The target is Peptidase M23 from Bacteroidota.

Target sequence: MKNTYTKLLALSVFSATAFIACDSPAKKVEHATENLSEAKAELSQAQKDSVLDYETFKNESELRIAKNEEFIMAYKERMKKTKKELKEADQKMVDELEQKNINMRKKIEEFRTDGKDKWVDFKIEFNHDMDELGSAIKDLTVKNTH

Starting minibinder: SSEEVDRRIRELLQEAARLIEQGDYDEAKKILKKVVREAQEPFLRISALELLLKVAEMEAAAQ

The two are predicted to dock like this:
């Protein structure tokens, strides 16, 4: 009896496949269709997330660069007001840090979507360089206020 | 660190790609779904989702 049911189901599938979705194969097609639709929807969302991620990172980086500029400008103004003469080594350090900050702004502005495969590596390297630059600027501008 | 997490995710993507080439779609899908859940970087999720779509299309064509 169980084998007879199985053979009848197989014959039903053969008879119906030309016109009506088969009972057994319909379940597999439904799951495959759901998986494809879900993956396409998740891909669309991940693509939107990537645009937001780029815009967020750029905006946050520009704020860090602007804050570095503020520290440098405040330091230069304090030196002018106190009429302190910077030693040649200190003046070179200020110029190097300011130039590095300008270069970081160029890096974020020049990075384009055609380098998307490198985006993760770019963010890691950029953040590392910004952390080092920020620390160096604070060390110079804060320590030299005394 | 996030660099170590990203490296592990990229290794999982390479493993899944090899499994797809070998026709082991069920194991590849398990790995790719793990990447989609765990990757914080949208481009790593995109990579996993593109491979999931490739597998889904290959499975559909076999029917």

All structures and outcomes here are model-based predictions, and none has been tested experimentally.

## Round 1: Gln63Asn

Gln63, the binder's last residue, only grazes the target's Val29. Shortening it to asparagine leaves predicted binding essentially unchanged. Asn63 keeps the same marginal contact, so the length of this side chain probably matters little. The starting design remains the running best.

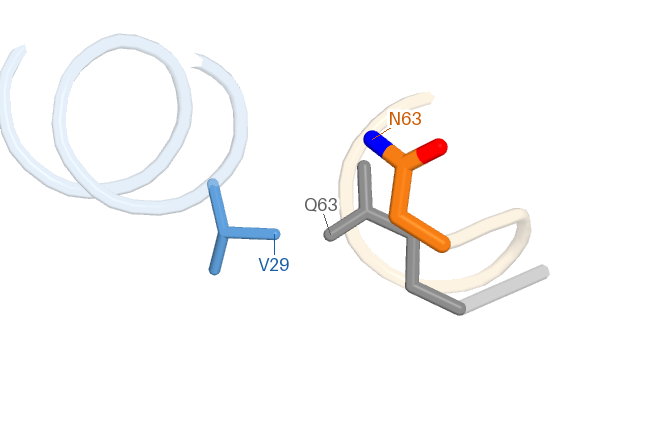
Gln63Asn near the target's Val29, with the old side chain in gray, the new one in orange and target residues in blue. Throughout, dashed lines are the polar contacts of just the one model drawn; the text follows the consensus of the predictions, so the two can differ.

## Round 2: Glu3Tyr

Glu3, in the binder's first helix, rests against the target's Ile124. With tyrosine here, computed binding holds about level. The ring meets the same isoleucine and finds no further partner, and the replacement is not kept.

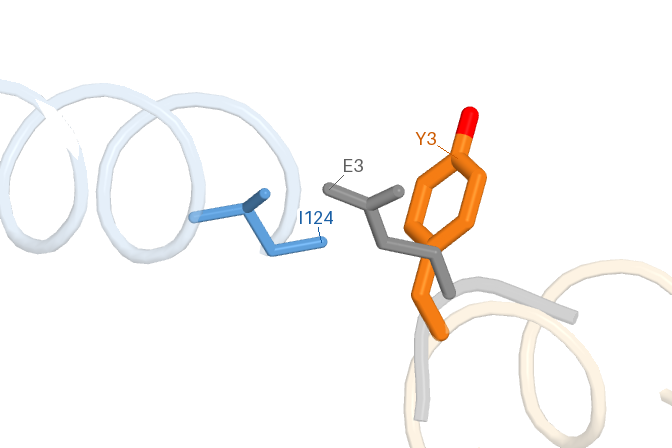
Glu3Tyr beside the target's Ile124.

## Round 3: Leu49Ile + Leu53Lys

Both leucines lie in the binder's third helix, Leu49 against the target's Glu42 and Leu43, and Leu53 against its Ala39 and Lys40. The double variant is far less likely to bind, by the model, and is discarded. It cannot be placed reliably on the target. Lysine may bring an unwelcome charge near target Lys40, and isoleucine's branching may alter the fit, but the two effects cannot be separated.

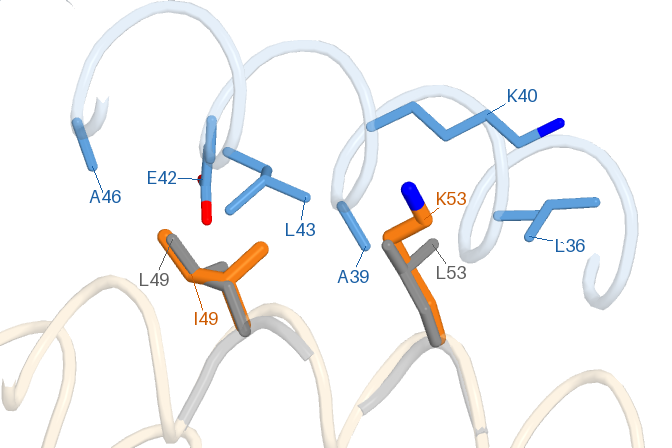
Leu49Ile + Leu53Lys laid onto the earlier design's pose, near target Ala39, Lys40, Glu42 and Leu43.

## Round 4: Leu49Ser

Binder Leu49, which touches the target's Glu42 and Leu43, now becomes a small, polar serine. Predicted binding is about the same. Ser49 still reaches both residues, which may be why this design tolerates losing the larger side chain. The running best keeps leucine.

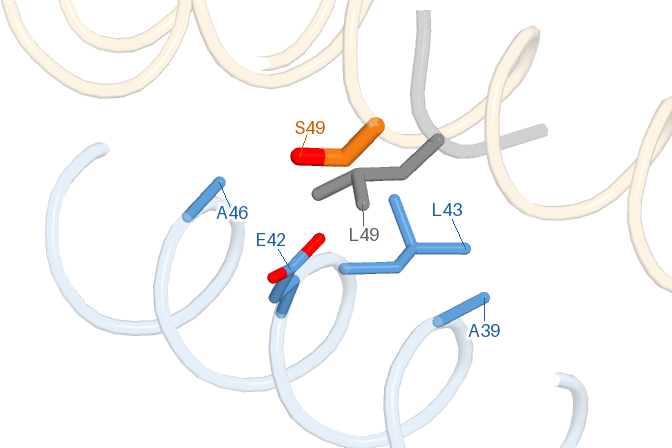
Leu49Ser with the target's Ala39, Glu42, Leu43 and Ala46.

## Round 5: Phe43Ile

Phe43, near the start of the binder's third helix, contacts the target's Ser50, Lys116 and Trp119. The isoleucine variant is predicted to bind far better and becomes the running best. Ile43 stays against Lys116 and Trp119 but leaves Ser50, while binder Asp6 now meets target Val120. A more compact hydrophobic side chain plausibly lets the two proteins settle together more comfortably than the ring does.

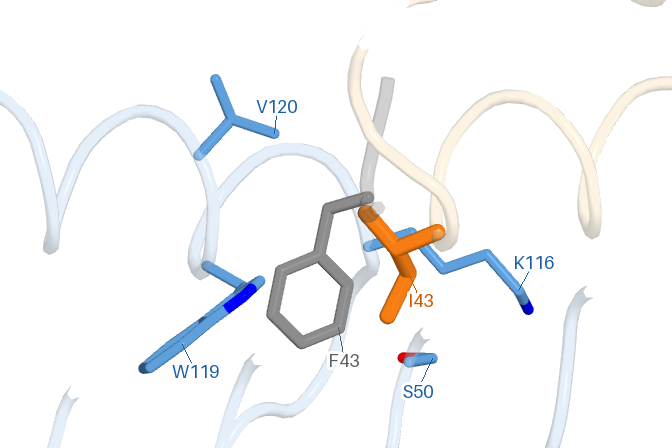
Phe43Ile among the target's Ser50, Lys116, Trp119 and Val120.

## Round 6: Asp26Thr

Asp26 sits in the binder's second helix and has no lasting contact with the target. Threonine makes no appreciable difference to computed binding. It also stays clear of the target, as expected for a position outside the interface, and is not adopted.

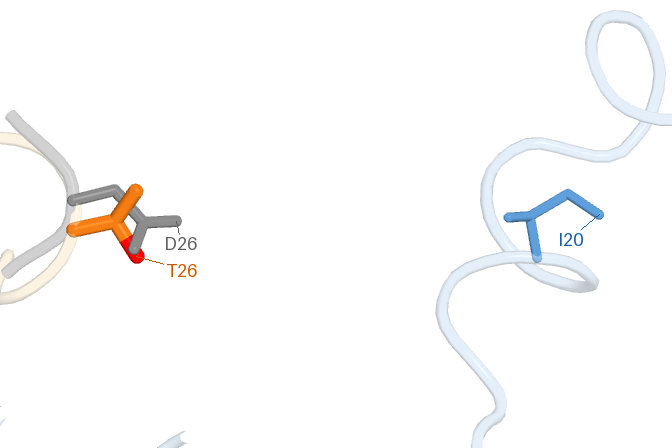
Asp26Thr, with the target's Ile20.

## Round 7: Glu41Ile + Ile46Tyr

Glu41, in the loop before the binder's third helix, touches target Val120 and forms a salt bridge with Lys123, though it also lies near the like-charged Asp53. Binder Ile46 nestles against the target's Leu43, Ala46, Gln47 and Lys116. Together, the replacements are predicted to destabilize the complex greatly, and neither is kept.

Ile41 retains only Val120, while Tyr46 keeps its predecessor's neighbors. The binder sits differently, gaining a hydrogen bond from the backbone of its Ile43 to target Ser50, but its Asp6 and Glu50 lose target Val120 and Leu43, respectively. The missing salt bridge, the bulkier ring or both could be responsible.

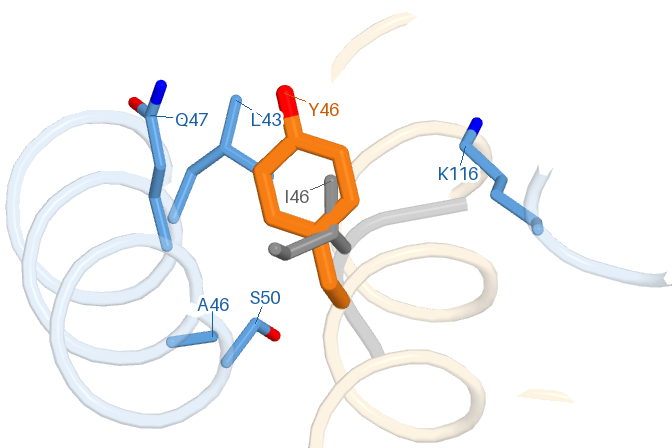
Ile46Tyr among the target's Leu43, Ala46, Gln47 and Lys116.

## Round 8: Arg10Lys

From the binder's first helix, Arg10 leans on the target's Asp117 and forms a salt bridge with Asp121. Predicted binding is virtually unchanged with lysine. Lys10 gives up Asp117 but preserves the salt bridge, suggesting that either positive side chain can serve this acidic patch. Arginine stays.

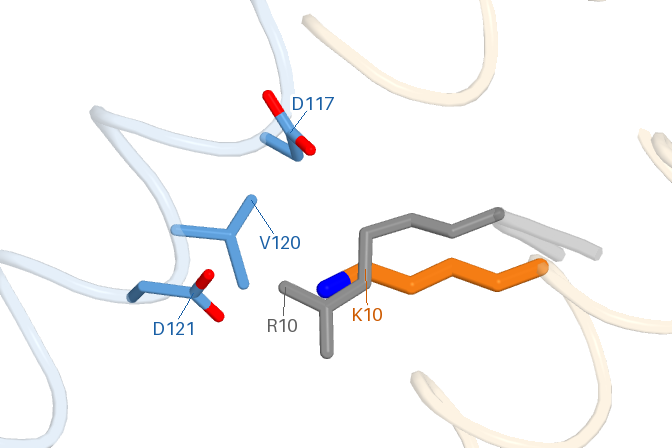
Arg10Lys facing the target's Asp117, Val120 and Asp121.

## Round 9: Ile43Arg

Binder Ile43 lies against the target's Lys116 and Trp119. When arginine takes its place, computed binding goes down sharply. Arg43 hydrogen-bonds to the backbone of target Gly115 and Lys116, and touches Gly115 and Trp119. These bonds apparently cannot pay for putting a long, charged side chain beside a lysine, in a spot that suits a compact hydrophobic one. The running best retains isoleucine.

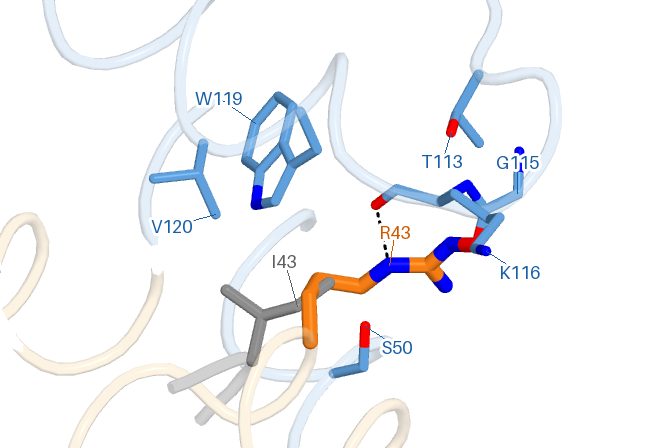
Ile43Arg near the target's Gly115, Lys116 and Trp119.

## Round 10: Pro42Gln

Pro42 begins the binder's third helix and fits against the target's Asp49, Ser50 and Asp53. By the model, the glutamine variant is much less likely to bind, and it is dropped. No dependable bound arrangement emerges, so there are no new contacts to interpret. Proline restricts the backbone and often suits a helix's first turn, so a flexible glutamine may cost both local rigidity and a close fit.

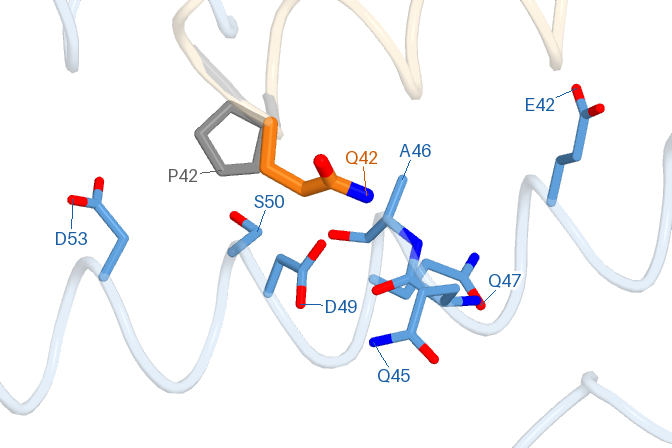
Pro42Gln laid onto the earlier design's pose, by target Asp49, Ser50 and Asp53.

## Round 11: Glu41Phe

This replacement removes binder Glu41, with its contact to target Val120, its salt bridge to Lys123 and its proximity to Asp53. The variant is predicted to bind worse and is set aside. Phe41 spreads across target Val120, Lys123 and Ile124, but cannot pair with a charge. Binder Asp6 also loses target Val120, and binder Ile46 loses Lys116. The salt bridge seems worth more than the added hydrophobic surface and the relief from Asp53, a reading consistent with round 7.

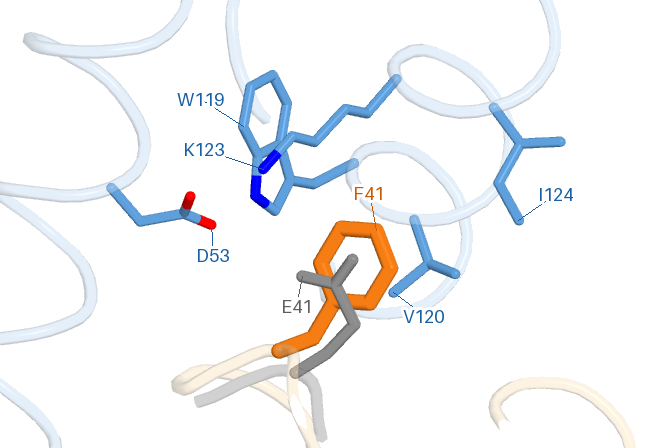
Glu41Phe among the target's Asp53, Val120, Lys123 and Ile124.

## Round 12: Gln63His

In the running best, the binder's terminal Gln63 has no persistent partner on the target. Histidine leaves computed binding roughly where it was. It finds no partner either, perhaps because the chain end is mobile, and glutamine is retained.

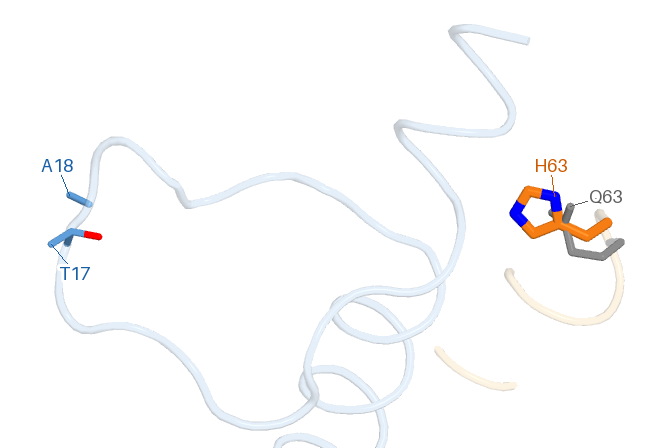
Gln63His, with the target's Thr17 and Ala18.

## Round 13: Glu59Gln

Glu59, late in the binder's third helix, does not engage the target. Removing its charge has no clear effect on predicted binding, and the replacement is not kept. Gln59 is equally uninvolved. Far away, binder Arg10 gains a hydrogen bond to the backbone of target Asp117, with no evident benefit.

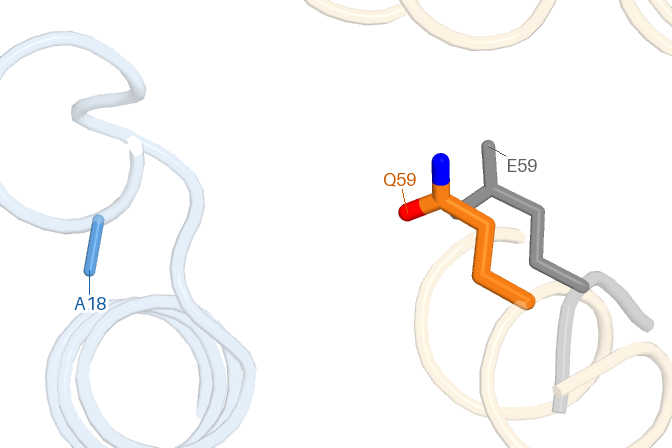
Glu59Gln, with the target's Ala18.

## Round 14: Glu57Tyr

Glu57 is another third-helix residue without a regular target contact. The tyrosine variant is predicted to bind about equally well. Its ring reaches target Leu36, while binder Asp6 slips away from target Val120. The gain and loss may cancel, and the running best stands.

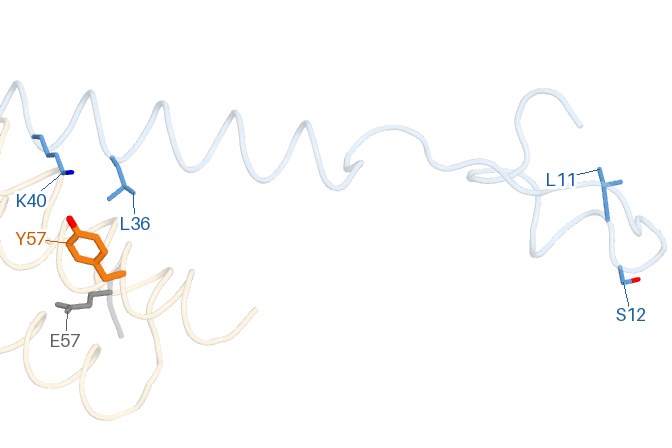
Glu57Tyr near the target's Leu36 and Lys40.

## Round 15: Leu52Tyr

Leu52, midway along the binder's third helix, makes no sustained contact with the target. Tyrosine here is predicted to stabilize the complex, and this variant becomes the running best. Tyr52 reaches target Ala39, and binder Leu49 now touches that alanine too. Alanine's small side chain leaves room for a large partner, so the ring probably covers surface that the shorter leucine leaves open.

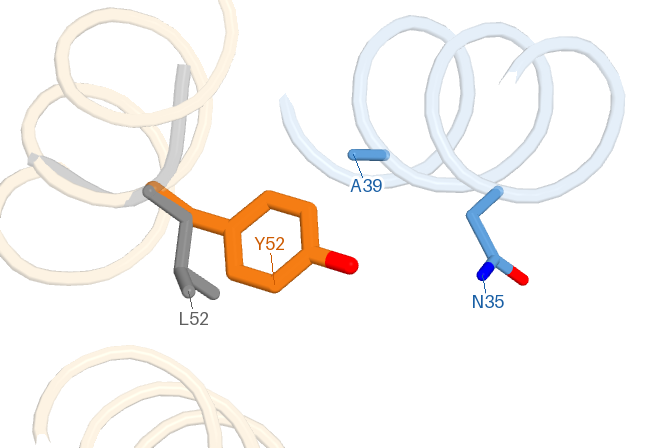
Leu52Tyr beside the target's Asn35 and Ala39.

## Round 16: Arg10Phe + Pro42Gln

Binder Arg10 now hydrogen-bonds to the backbone of target Asp117, touches Val120 and pairs with Asp121, while binder Pro42 meets target Asp49 and Ser50. Replacing both reduces predicted binding severely, and the pair is rejected. The model finds no convincing placement for this variant. Phenylalanine cannot make arginine's polar bonds, but Pro42Gln alone has a similarly large effect in round 10, so the cost of Arg10Phe remains unknown.

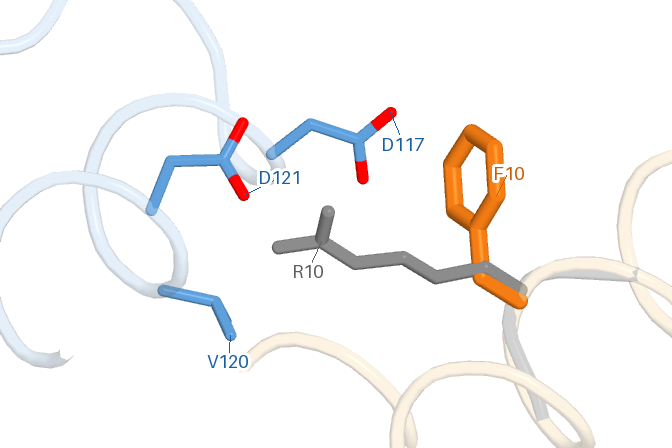
Arg10Phe laid onto the earlier design's pose, facing target Asp117, Val120 and Asp121.

## Round 17: Leu49Ser

The replacement from round 4 returns in a binder that carries Ile43 and Tyr52, where Leu49 spans the target's Ala39, Glu42 and Leu43. This time computed binding goes down steeply, so leucine stays.

Ser49 holds only target Leu43, which binder Ile46 no longer touches. The binder's Pro42, Arg45 and Ala56 pick up target Asp53, Ala46 and Asn35, respectively, without making up the loss. Leu49 may have become more important as the surrounding packing changed. A replacement tolerated in one design can be costly in a close relative.

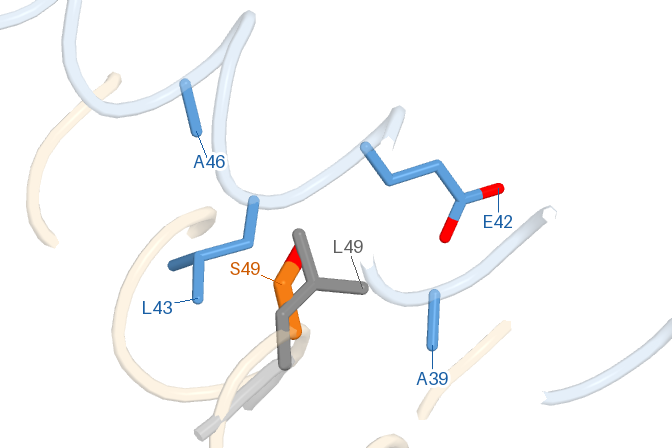
Leu49Ser near the target's Ala39, Glu42 and Leu43.

## Round 18: Asp6Val + Ala60Ile

Asp6, in the binder's first helix, just brushes target Val120, and Ala60, near the end of the third, has no consistent contact. With both replaced, predicted binding is improved, and the pair joins the running best.

Val6 sits against target Val120, and Ile60 reaches target Ala32. Elsewhere, the binder's Arg10 and Lys33 gain salt bridges to target Asp117 and Glu42, respectively, and its Pro42 regains target Asp53. Both replacements offer a hydrophobic side chain to a nonpolar partner, which is a plausible benefit, but neither is tested alone.

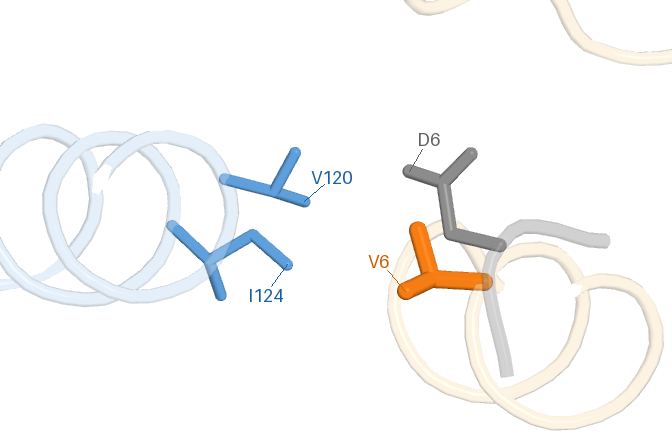
Asp6Val next to the target's Val120 and Ile124.

## The final design

The best design overall carries Asp6Val + Phe43Ile + Leu52Tyr + Ala60Ile. It is predicted to bind far better than the starting design, and the model is confident about its interface.

Final sequence: SSEEVVRRIRELLQEAARLIEQGDYDEAKKILKKVVREAQEPILRISALELYLKVAEMEIAAQ

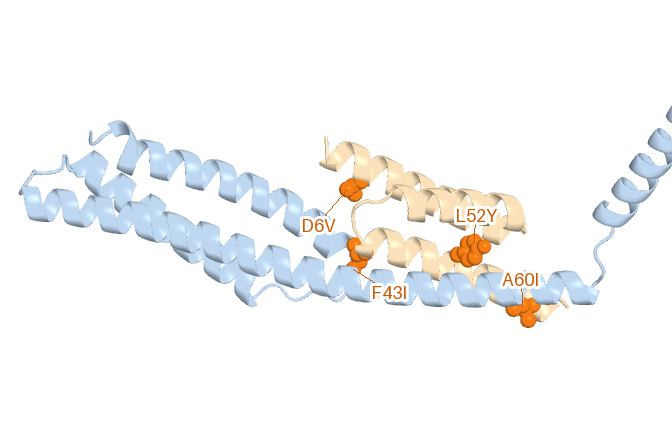
The whole final complex, with the target in pale blue, the binder in pale orange and side chains that differ from the start as orange spheres.

## What this target wants

The predictions favor a largely hydrophobic face on the binder's third helix, laid along the target helix from Ala32 to Gln47. The binder's Ile46, Leu49 and Leu53 gather around target Leu43, its Tyr52 covers Ala39, and its Ala56 and Ile60 extend the strip to Leu36 and Ala32. At the start of that binder helix, the model prefers proline at 42 and a compact hydrophobic residue at 43, next to target Lys116. Valine at binder position 6 suits target Val120, though its evidence is shared with Ile60.

Around this packing, the predictions favor complementary charges: arginine or lysine at binder position 10 for target Asp121, and glutamate at 41 for target Lys123. The binder's Lys33, Arg45 and Glu50 also pair with target Glu42, Asp49 and Lys116, respectively, but their importance is untested.

The changes to avoid, by the model, are glutamine at binder position 42, phenylalanine or arginine at 43, phenylalanine at 41, and serine at 49 once Ile43 and Tyr52 are present. Leu49Ile + Leu53Lys and Glu41Ile + Ile46Tyr are disfavored as pairs. The replacements tried at binder positions 3, 26, 57, 59 and 63 make little predicted difference.